A small helical binder for a Fromanvirus HNH protein

Look first at a cysteine near the end of one of the target's helices. It lies beside a row of exposed leucines, with a glycine just beyond and charged residues along the margins. This patch belongs to an HNH domain-containing protein from an unclassified Fromanvirus, and our binder is an 82-residue minibinder with three helices. None of these binders has been made or assayed, so every structure and binding effect here is a prediction.

The target, possibly one domain of the protein: MKTCNRCWETKPLSEYHRNKKAKDGLLDQCKECKLAYMAKYHEDNRLELNVKQRLYYERNRDKVVAKQREYAQAHRAEKGAYDRAYKDSRRQSDPLAFRIYAGRKRARLAGASVEDFDSLDLELYWLCNGISAARCYYTGELLGPDFHLDHKTPLSRGGAHTLDNLVPCSPFANVGKKDRTEPEYREFLRARARQAR

The starting binder: EFFYFNLFLKPKGKELYKVGMEIYNEIKETIPKSDEELQEILDEAYERFSEIFGPDEREPLEQFMEAFEKLMYRLYERLKRR

Predicted complex (target, then binder):
């Protein structure tokens, strides 16, 4: 627990952004106050900040690129090791690509519409639409390696194998959803929540 | 962090996806020859995305760009292997 120095409420540590320079590694104001402050600051300074930022970047492009290169060179071994480990994990297992392939085959057998895309296309679509690749679309629980790729409108209900119909899903939610559409399943979950204490 | 990310991005998805696909396709077509060339493309992308988010959504913009850059680097590394 940490007390916010702006609203003076005591909140869980998860309500504070990291701050490497702070003694406890956290900002002294909570995420909510930080968001309100940033919104106010940006509104109060909107035109000036946009103009200054564009002018600074335009006038200092070579300097900014040189500083980025200097930073990258200083950390090249660490960045390279991280990138290699990440790539090795992907190379050994690309479970999203496998699930897309399997779902595409099922969709074709069911006579459903099929869109041509790969795992990077789907991850980009999710990113741009605020869908977390790390969490179950329906329950919000963190996903493990046993995650499922779900057709929101099931193939048996006329759904398509398309970017806008695919979401990451936990095994629990996948089994519980059965052949329901997303609205039907969310109503089922709401009804279950009302019955729970 | 991630909660705010989802909350602020959903209304912008169509615009973000359009720009994101344009950058994605540019990288596929040009196949940058160095990290510096890729970063130049991503710097221009930052400017385009900043216009979509508006001035009061800077934190969601930075989180989006961090994730977007990671995806573009994965694309770039895949292209270099060919």

Our cysteine is the target's C128, and the leucines are L120, L124 and L127. The binder meets them with its first and third helices. We compare each mutant with the working design, the best so far, beginning with the starting binder.

We begin in the third helix with R58A and E77L. Binder R58 has no lasting contact with the target, and E77 only grazes target K87. Predicted binding is essentially unchanged. The alanine brushes target Y57 and the leucine finds no partner, so neither position seems to contribute much here. We keep the starting design.

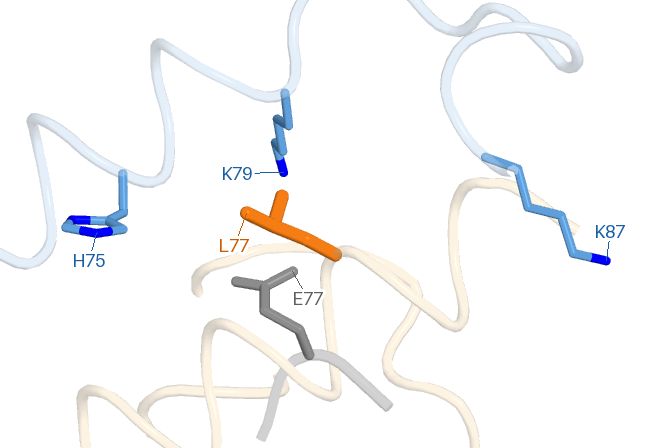
E77L near target H75, K79 and K87, with the old side chain gray, the new one orange and target residues blue. In every panel, a dashed line is a polar contact in that particular model; the description keeps to bonds found in a majority of the models.

Next come D56N and R74W. Binder D56 is in a loop, free of the target. R74, in the third helix, lies against target Y86, R90 and L120, hydrogen-bonds to Y86 and forms a salt bridge with E123. This mutant is predicted to bind worse, and we drop it. The tryptophan reaches target K87, R90, R91 and L120 but loses both polar links. That is a plausible cause, although D56N, which makes no contact, is not tested separately.

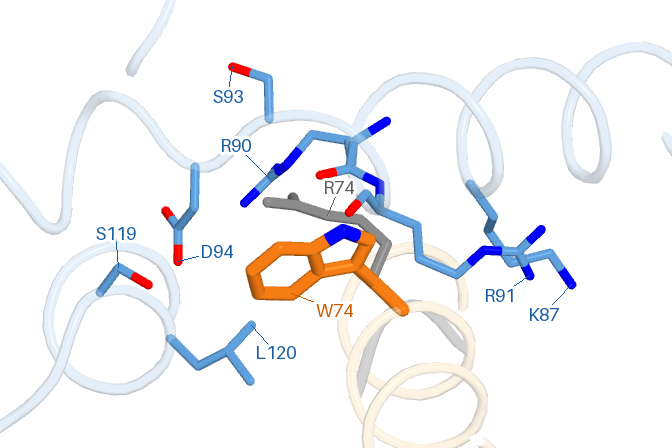
R74W among target K87, R90, R91 and L120.

Now take Y17R with E77W. Binder Y17, in the first helix, rests on target Y125 and C128, while E77 skims K87. Predicted binding stays about level, so neither replacement is kept. The arginine holds on to target Y125 but leaves C128, and the tryptophan just reaches D83. Apparently position 17 can do without a ring.

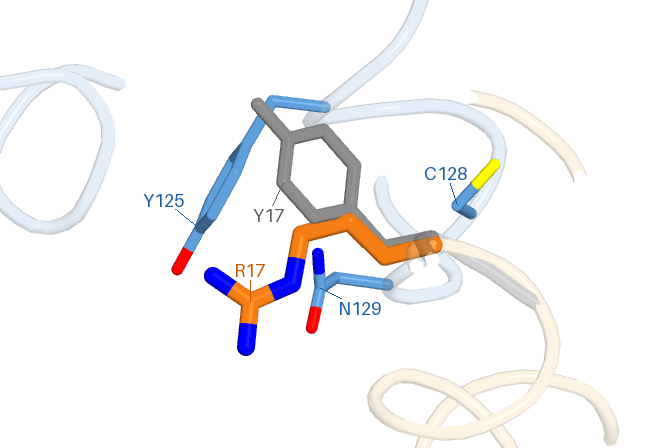
Y17R beside target Y125, C128 and N129.

E36A removes a charge from the second helix, at a position with no regular target partner. There is no appreciable predicted gain or loss. The alanine makes no contact either, as suits a position outside the interface, and the working design stands.

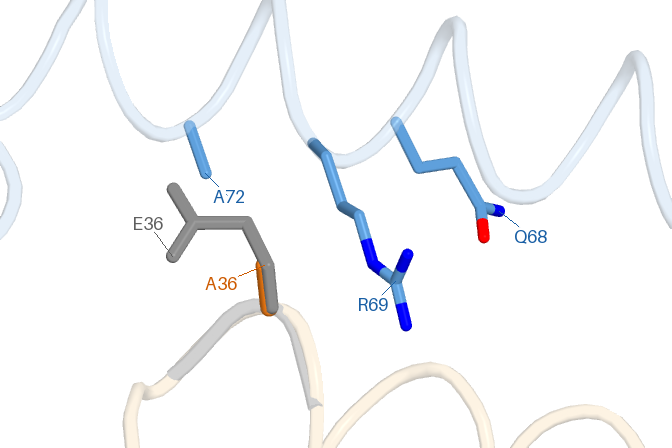
E36A with target Q68, R69 and A72.

E59K reverses a charge in the third helix, where the glutamate does not engage the target. Predicted binding is much the same, and we leave it behind. The lysine also stays clear, so its charge probably matters little.

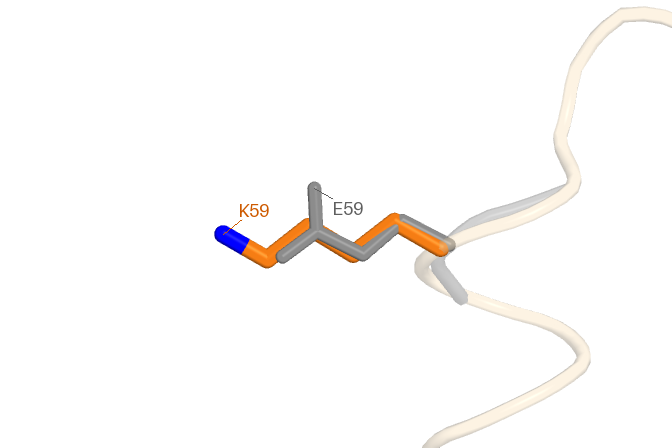
E59K, with no target residue near enough to draw.

M21V puts a short, branched side chain in the first helix, where the methionine lies against target L124. Predicted binding is stronger. The valine only just meets L124, and the binder settles a little differently. Less contact hardly explains a gain, though a smaller side chain may let the neighboring surfaces fit better. M21V enters the working design.

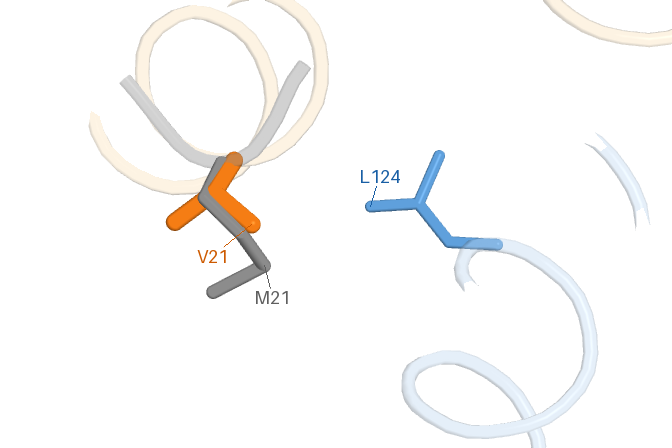
M21V opposite target L124.

On that background we try L9V and R81E. Binder L9, in the first helix, covers target G130, and R81, near the chain's end, now has no partner. Predicted binding is about unchanged. The valine moves to target C128 and the glutamate stays unengaged. Binder N6 and Y24 pick up hydrogen bonds to the target's G130 backbone and D118, but these bring no evident benefit, and the mutant is set aside.

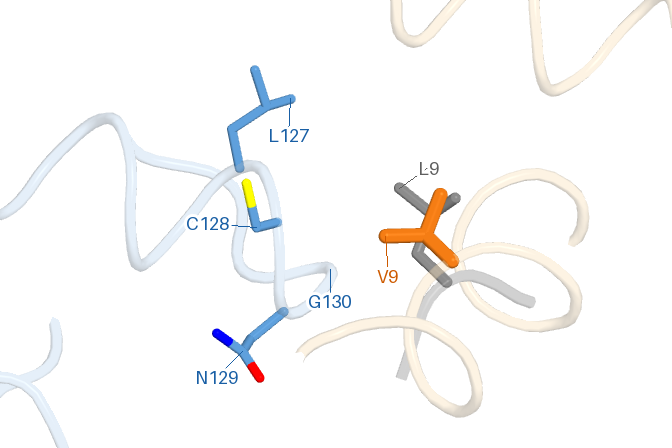
L9V near target L127, C128, N129 and G130.

F64M changes a third-helix residue that sits against target L127 and C128. The result is a predicted loss, so the phenylalanine stays. Methionine touches the same residues, which suggests that the fit matters: a flat, rigid ring may cover them better than a flexible chain.

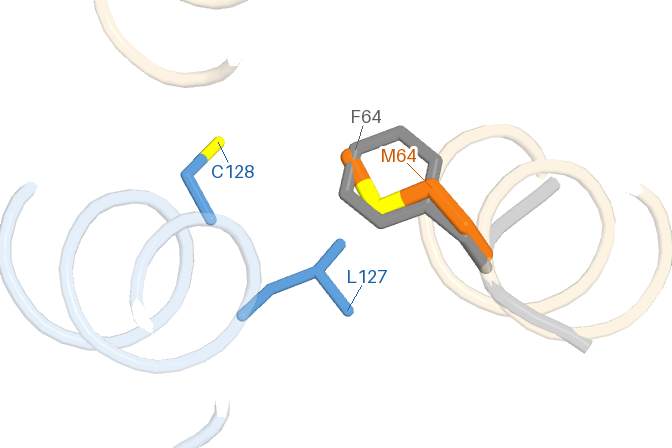
F64M against target L127 and C128.

F64Y comes paired with F2I. Binder F64 again starts on target L127 and C128, while F2, at the start of the first helix, currently holds nothing. Predicted binding is weaker, and both are discarded. The isoleucine reaches target S132 and the tyrosine keeps the phenylalanine's partners. A hydroxyl may be unwelcome on this nonpolar surface, but F2I could share the blame.

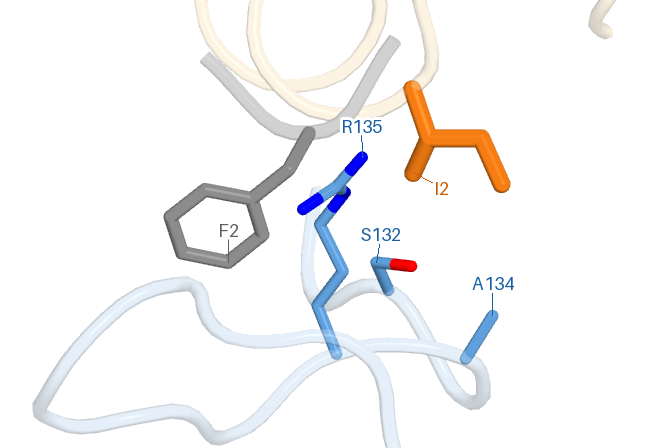
F2I near target S132, A134 and R135.

Consider Y17T, Y24H, L71V and R78L together. In the first helix, Y17 contacts target L124, Y125 and C128, and Y24 contacts L120, D121 and L124, hydrogen-bonding to D121. In the third, L71 meets target E123, L124 and L127, and R78 lies along L120 and pairs with D118. This mutant is predicted to bind far worse, and we reject it. No reliable bound arrangement emerges, so we cannot read new contacts. Shrinking so many interface residues at once probably removes too much nonpolar surface, but no single replacement can be blamed.

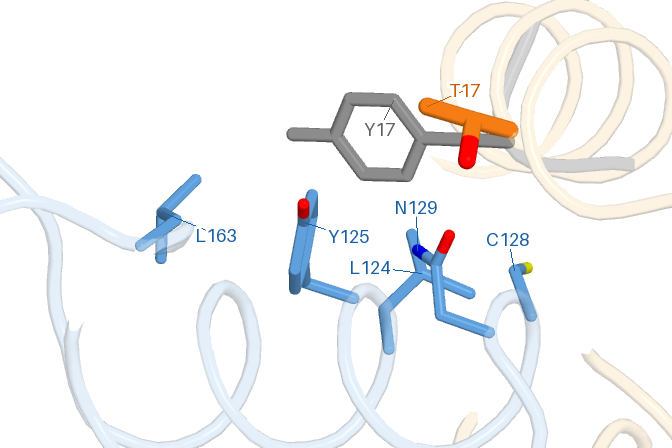
Y17T, overlaid on the earlier complex, with target L124, Y125 and C128.

Another combination is F3E, Y17M, K70D and L71I. Binder Y17 and L71 start with the contacts just described, while F3 in the first helix and K70 in the third have no stable partners. Predicted binding is improved. M17 lies on target Y125 and C128, I71 on E123 and L127, and E3 remains free. D70 meets target K87 and forms a salt bridge with R90, despite the nearby negative E123. Matching those basic residues while keeping nonpolar cover may help, though the credit belongs to the group. All four join the working design.

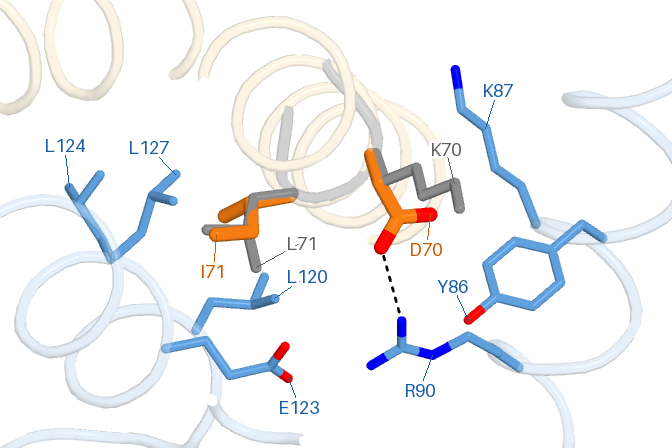
L71I and K70D with target K87, R90, E123 and L127.

We turn to F2Y, Y4L, L7E and P55S. Binder F2 now touches target S132, R135 and G140, and P55, in a loop, touches Y57. Y4 and L7, in the first helix, are unengaged. We see a large predicted loss and keep none of them. The binder adopts a different placement, with none of the new residues holding the target. Losing the F2 and P55 contacts may contribute, but the causes cannot be separated.

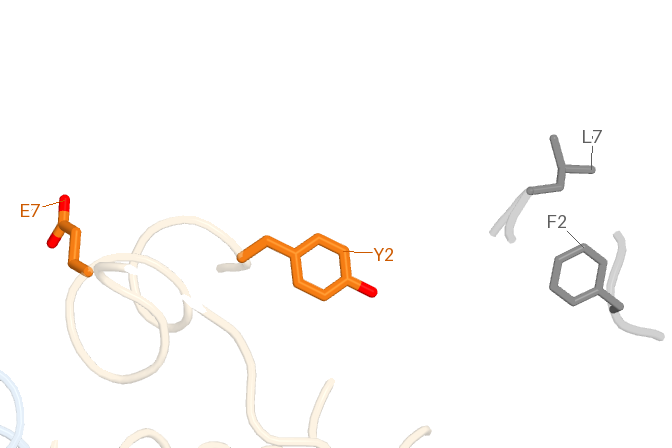
F2Y and L7E, with no target residue close enough to show.

Next are F53Y and R78P. Binder F53 is a loop residue without a target partner, whereas R78 leans on target L120 and makes salt bridges with D94 and D118. The mutant is predicted to bind about as well, and is not adopted. Neither new residue engages the target. Proline also tends to break helices, but it may do little harm so near the chain's end, and those salt bridges appear dispensable.

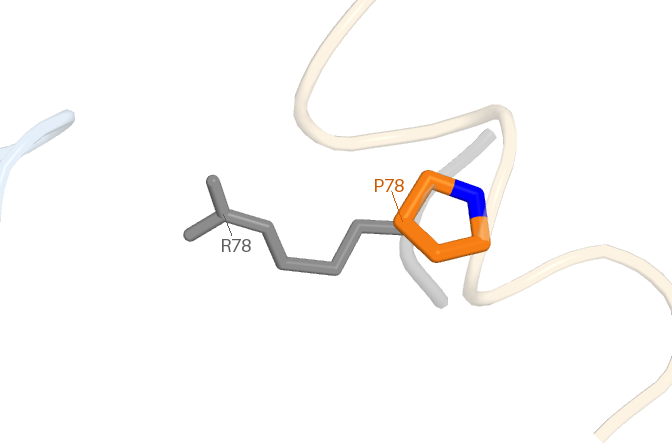
R78P, with no target residue within drawing range.

Y4A and F5N remove neighboring rings from the first helix. Y4 makes no regular contact, and F5 covers target G130. Predicted binding is effectively unchanged, as is the working design. The alanine stays free, and the asparagine lightly brushes target Y137, Y138 and R186. Neither ring seems essential.

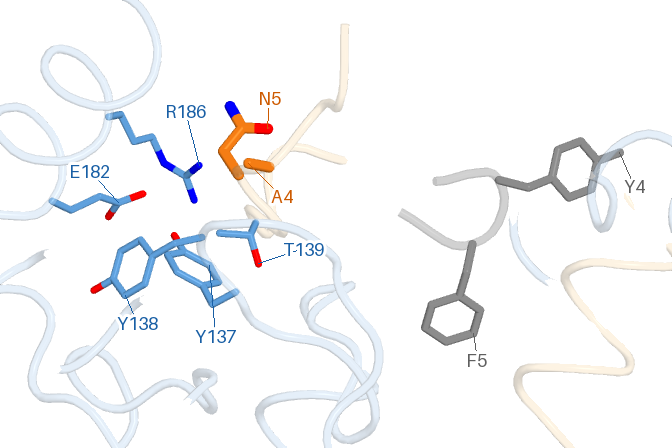
F5N and Y4A near target Y137, Y138 and R186.

D70Q and Y73W lie in the third helix. Both old residues touch target K87, and D70 also has its salt bridge to R90. Predicted binding is reduced, so we retain the originals. Neither new side chain keeps hold of the target. Losing an acid beside basic residues is a reasonable explanation, but the bulky tryptophan could equally be responsible.

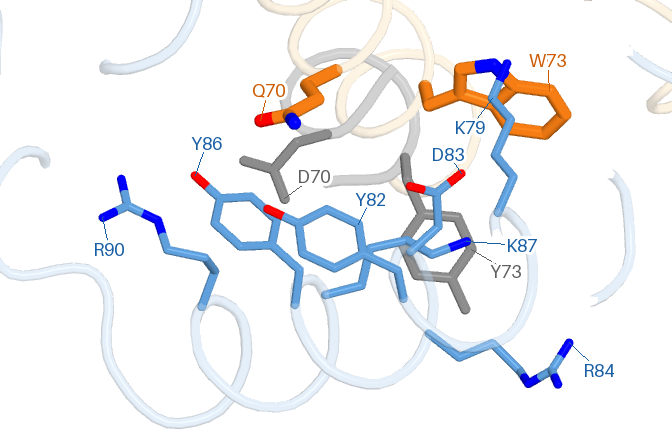
Y73W and D70Q near target D83, K87 and R90.

Now we combine L7F, L9M, Y24F and Y46F. Binder L7 is unengaged, L9 covers target G130, and Y24 lies on L120 and L124 with a hydrogen bond to D121. Y46, in the second helix, touches target A72. Predicted binding hardly moves, and we carry nothing forward. F7 grazes target M38, M9 stays on G130, and F46 meets V65 and Q68. F24 lies against target L120, D121 and L124 without the hydrogen bond, suggesting that the bond is optional.

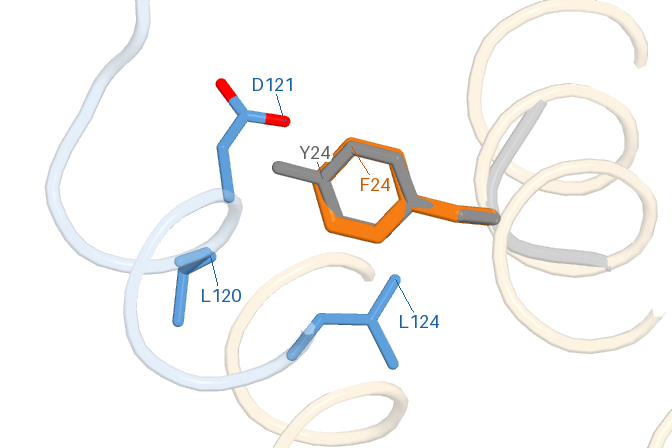
Y24F beside target L120, D121 and L124.

L9I and Y24M revisit two of those positions, with L9 starting on target G130 and Y24 on the leucines and D121. This pair is predicted to bind better, and becomes part of the working design. I9 contacts target C128 and N129, while M24 spans L120, D121 and L124. As the binder resettles, its F2 reaches target G130 and I131, and its E3 pairs with K31. A closer nonpolar fit may explain the gain, though neither replacement is tested alone.

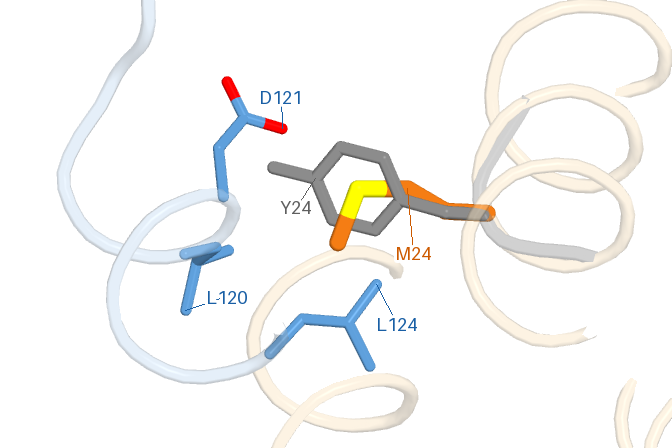
Y24M against target L120, D121 and L124.

That is the best design overall. It carries F3E, L9I, Y17M, M21V, Y24M, K70D and L71I, and its predicted binding is far stronger than at the start, with a confidently modelled interface.

The final binder: EFEYFNLFIKPKGKELMKVGVEIMNEIKETIPKSDEELQEILDEAYERFSEIFGPDEREPLEQFMEAFEDIMYRLYERLKRR

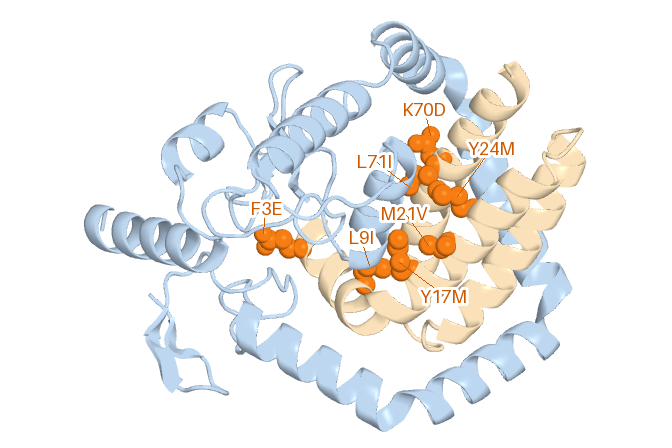
The final complex, with the target pale blue, the binder pale orange and side chains that differ from the start as orange spheres.

So what does this target want? The predictions favor nonpolar cover along its helix from L120 to C128. Binder I9, L16, M17 and F64 surround the cysteine, while M24, A67, F68, I71 and L75 line the leucines. Position 64 prefers phenylalanine to methionine, and possibly to tyrosine. Position 21 does better with valine than methionine, the only gain traced to one replacement. Methionines at 17 and 24 and isoleucines at 9 and 71 are favored in combination.

At the margins, the predictions support keeping R74, which pairs with target E123, and F2, which lies by the loop after the cysteine. They also lean toward D70 with Y73, although D70 has no lasting contact in the final model. All this evidence comes from combined replacements. The final model also has salt bridges from binder E3, K28 and D43 to target K31, D121 and R69, respectively, of unknown individual worth.

The predictions argue against shrinking several central side chains together, and give no encouragement to tryptophan at 73 or 74. Changes away from the interface offer little, and extra contacts alone do not ensure a predicted gain. What they favor most is a well-fitted nonpolar face around the target's cysteine and leucines.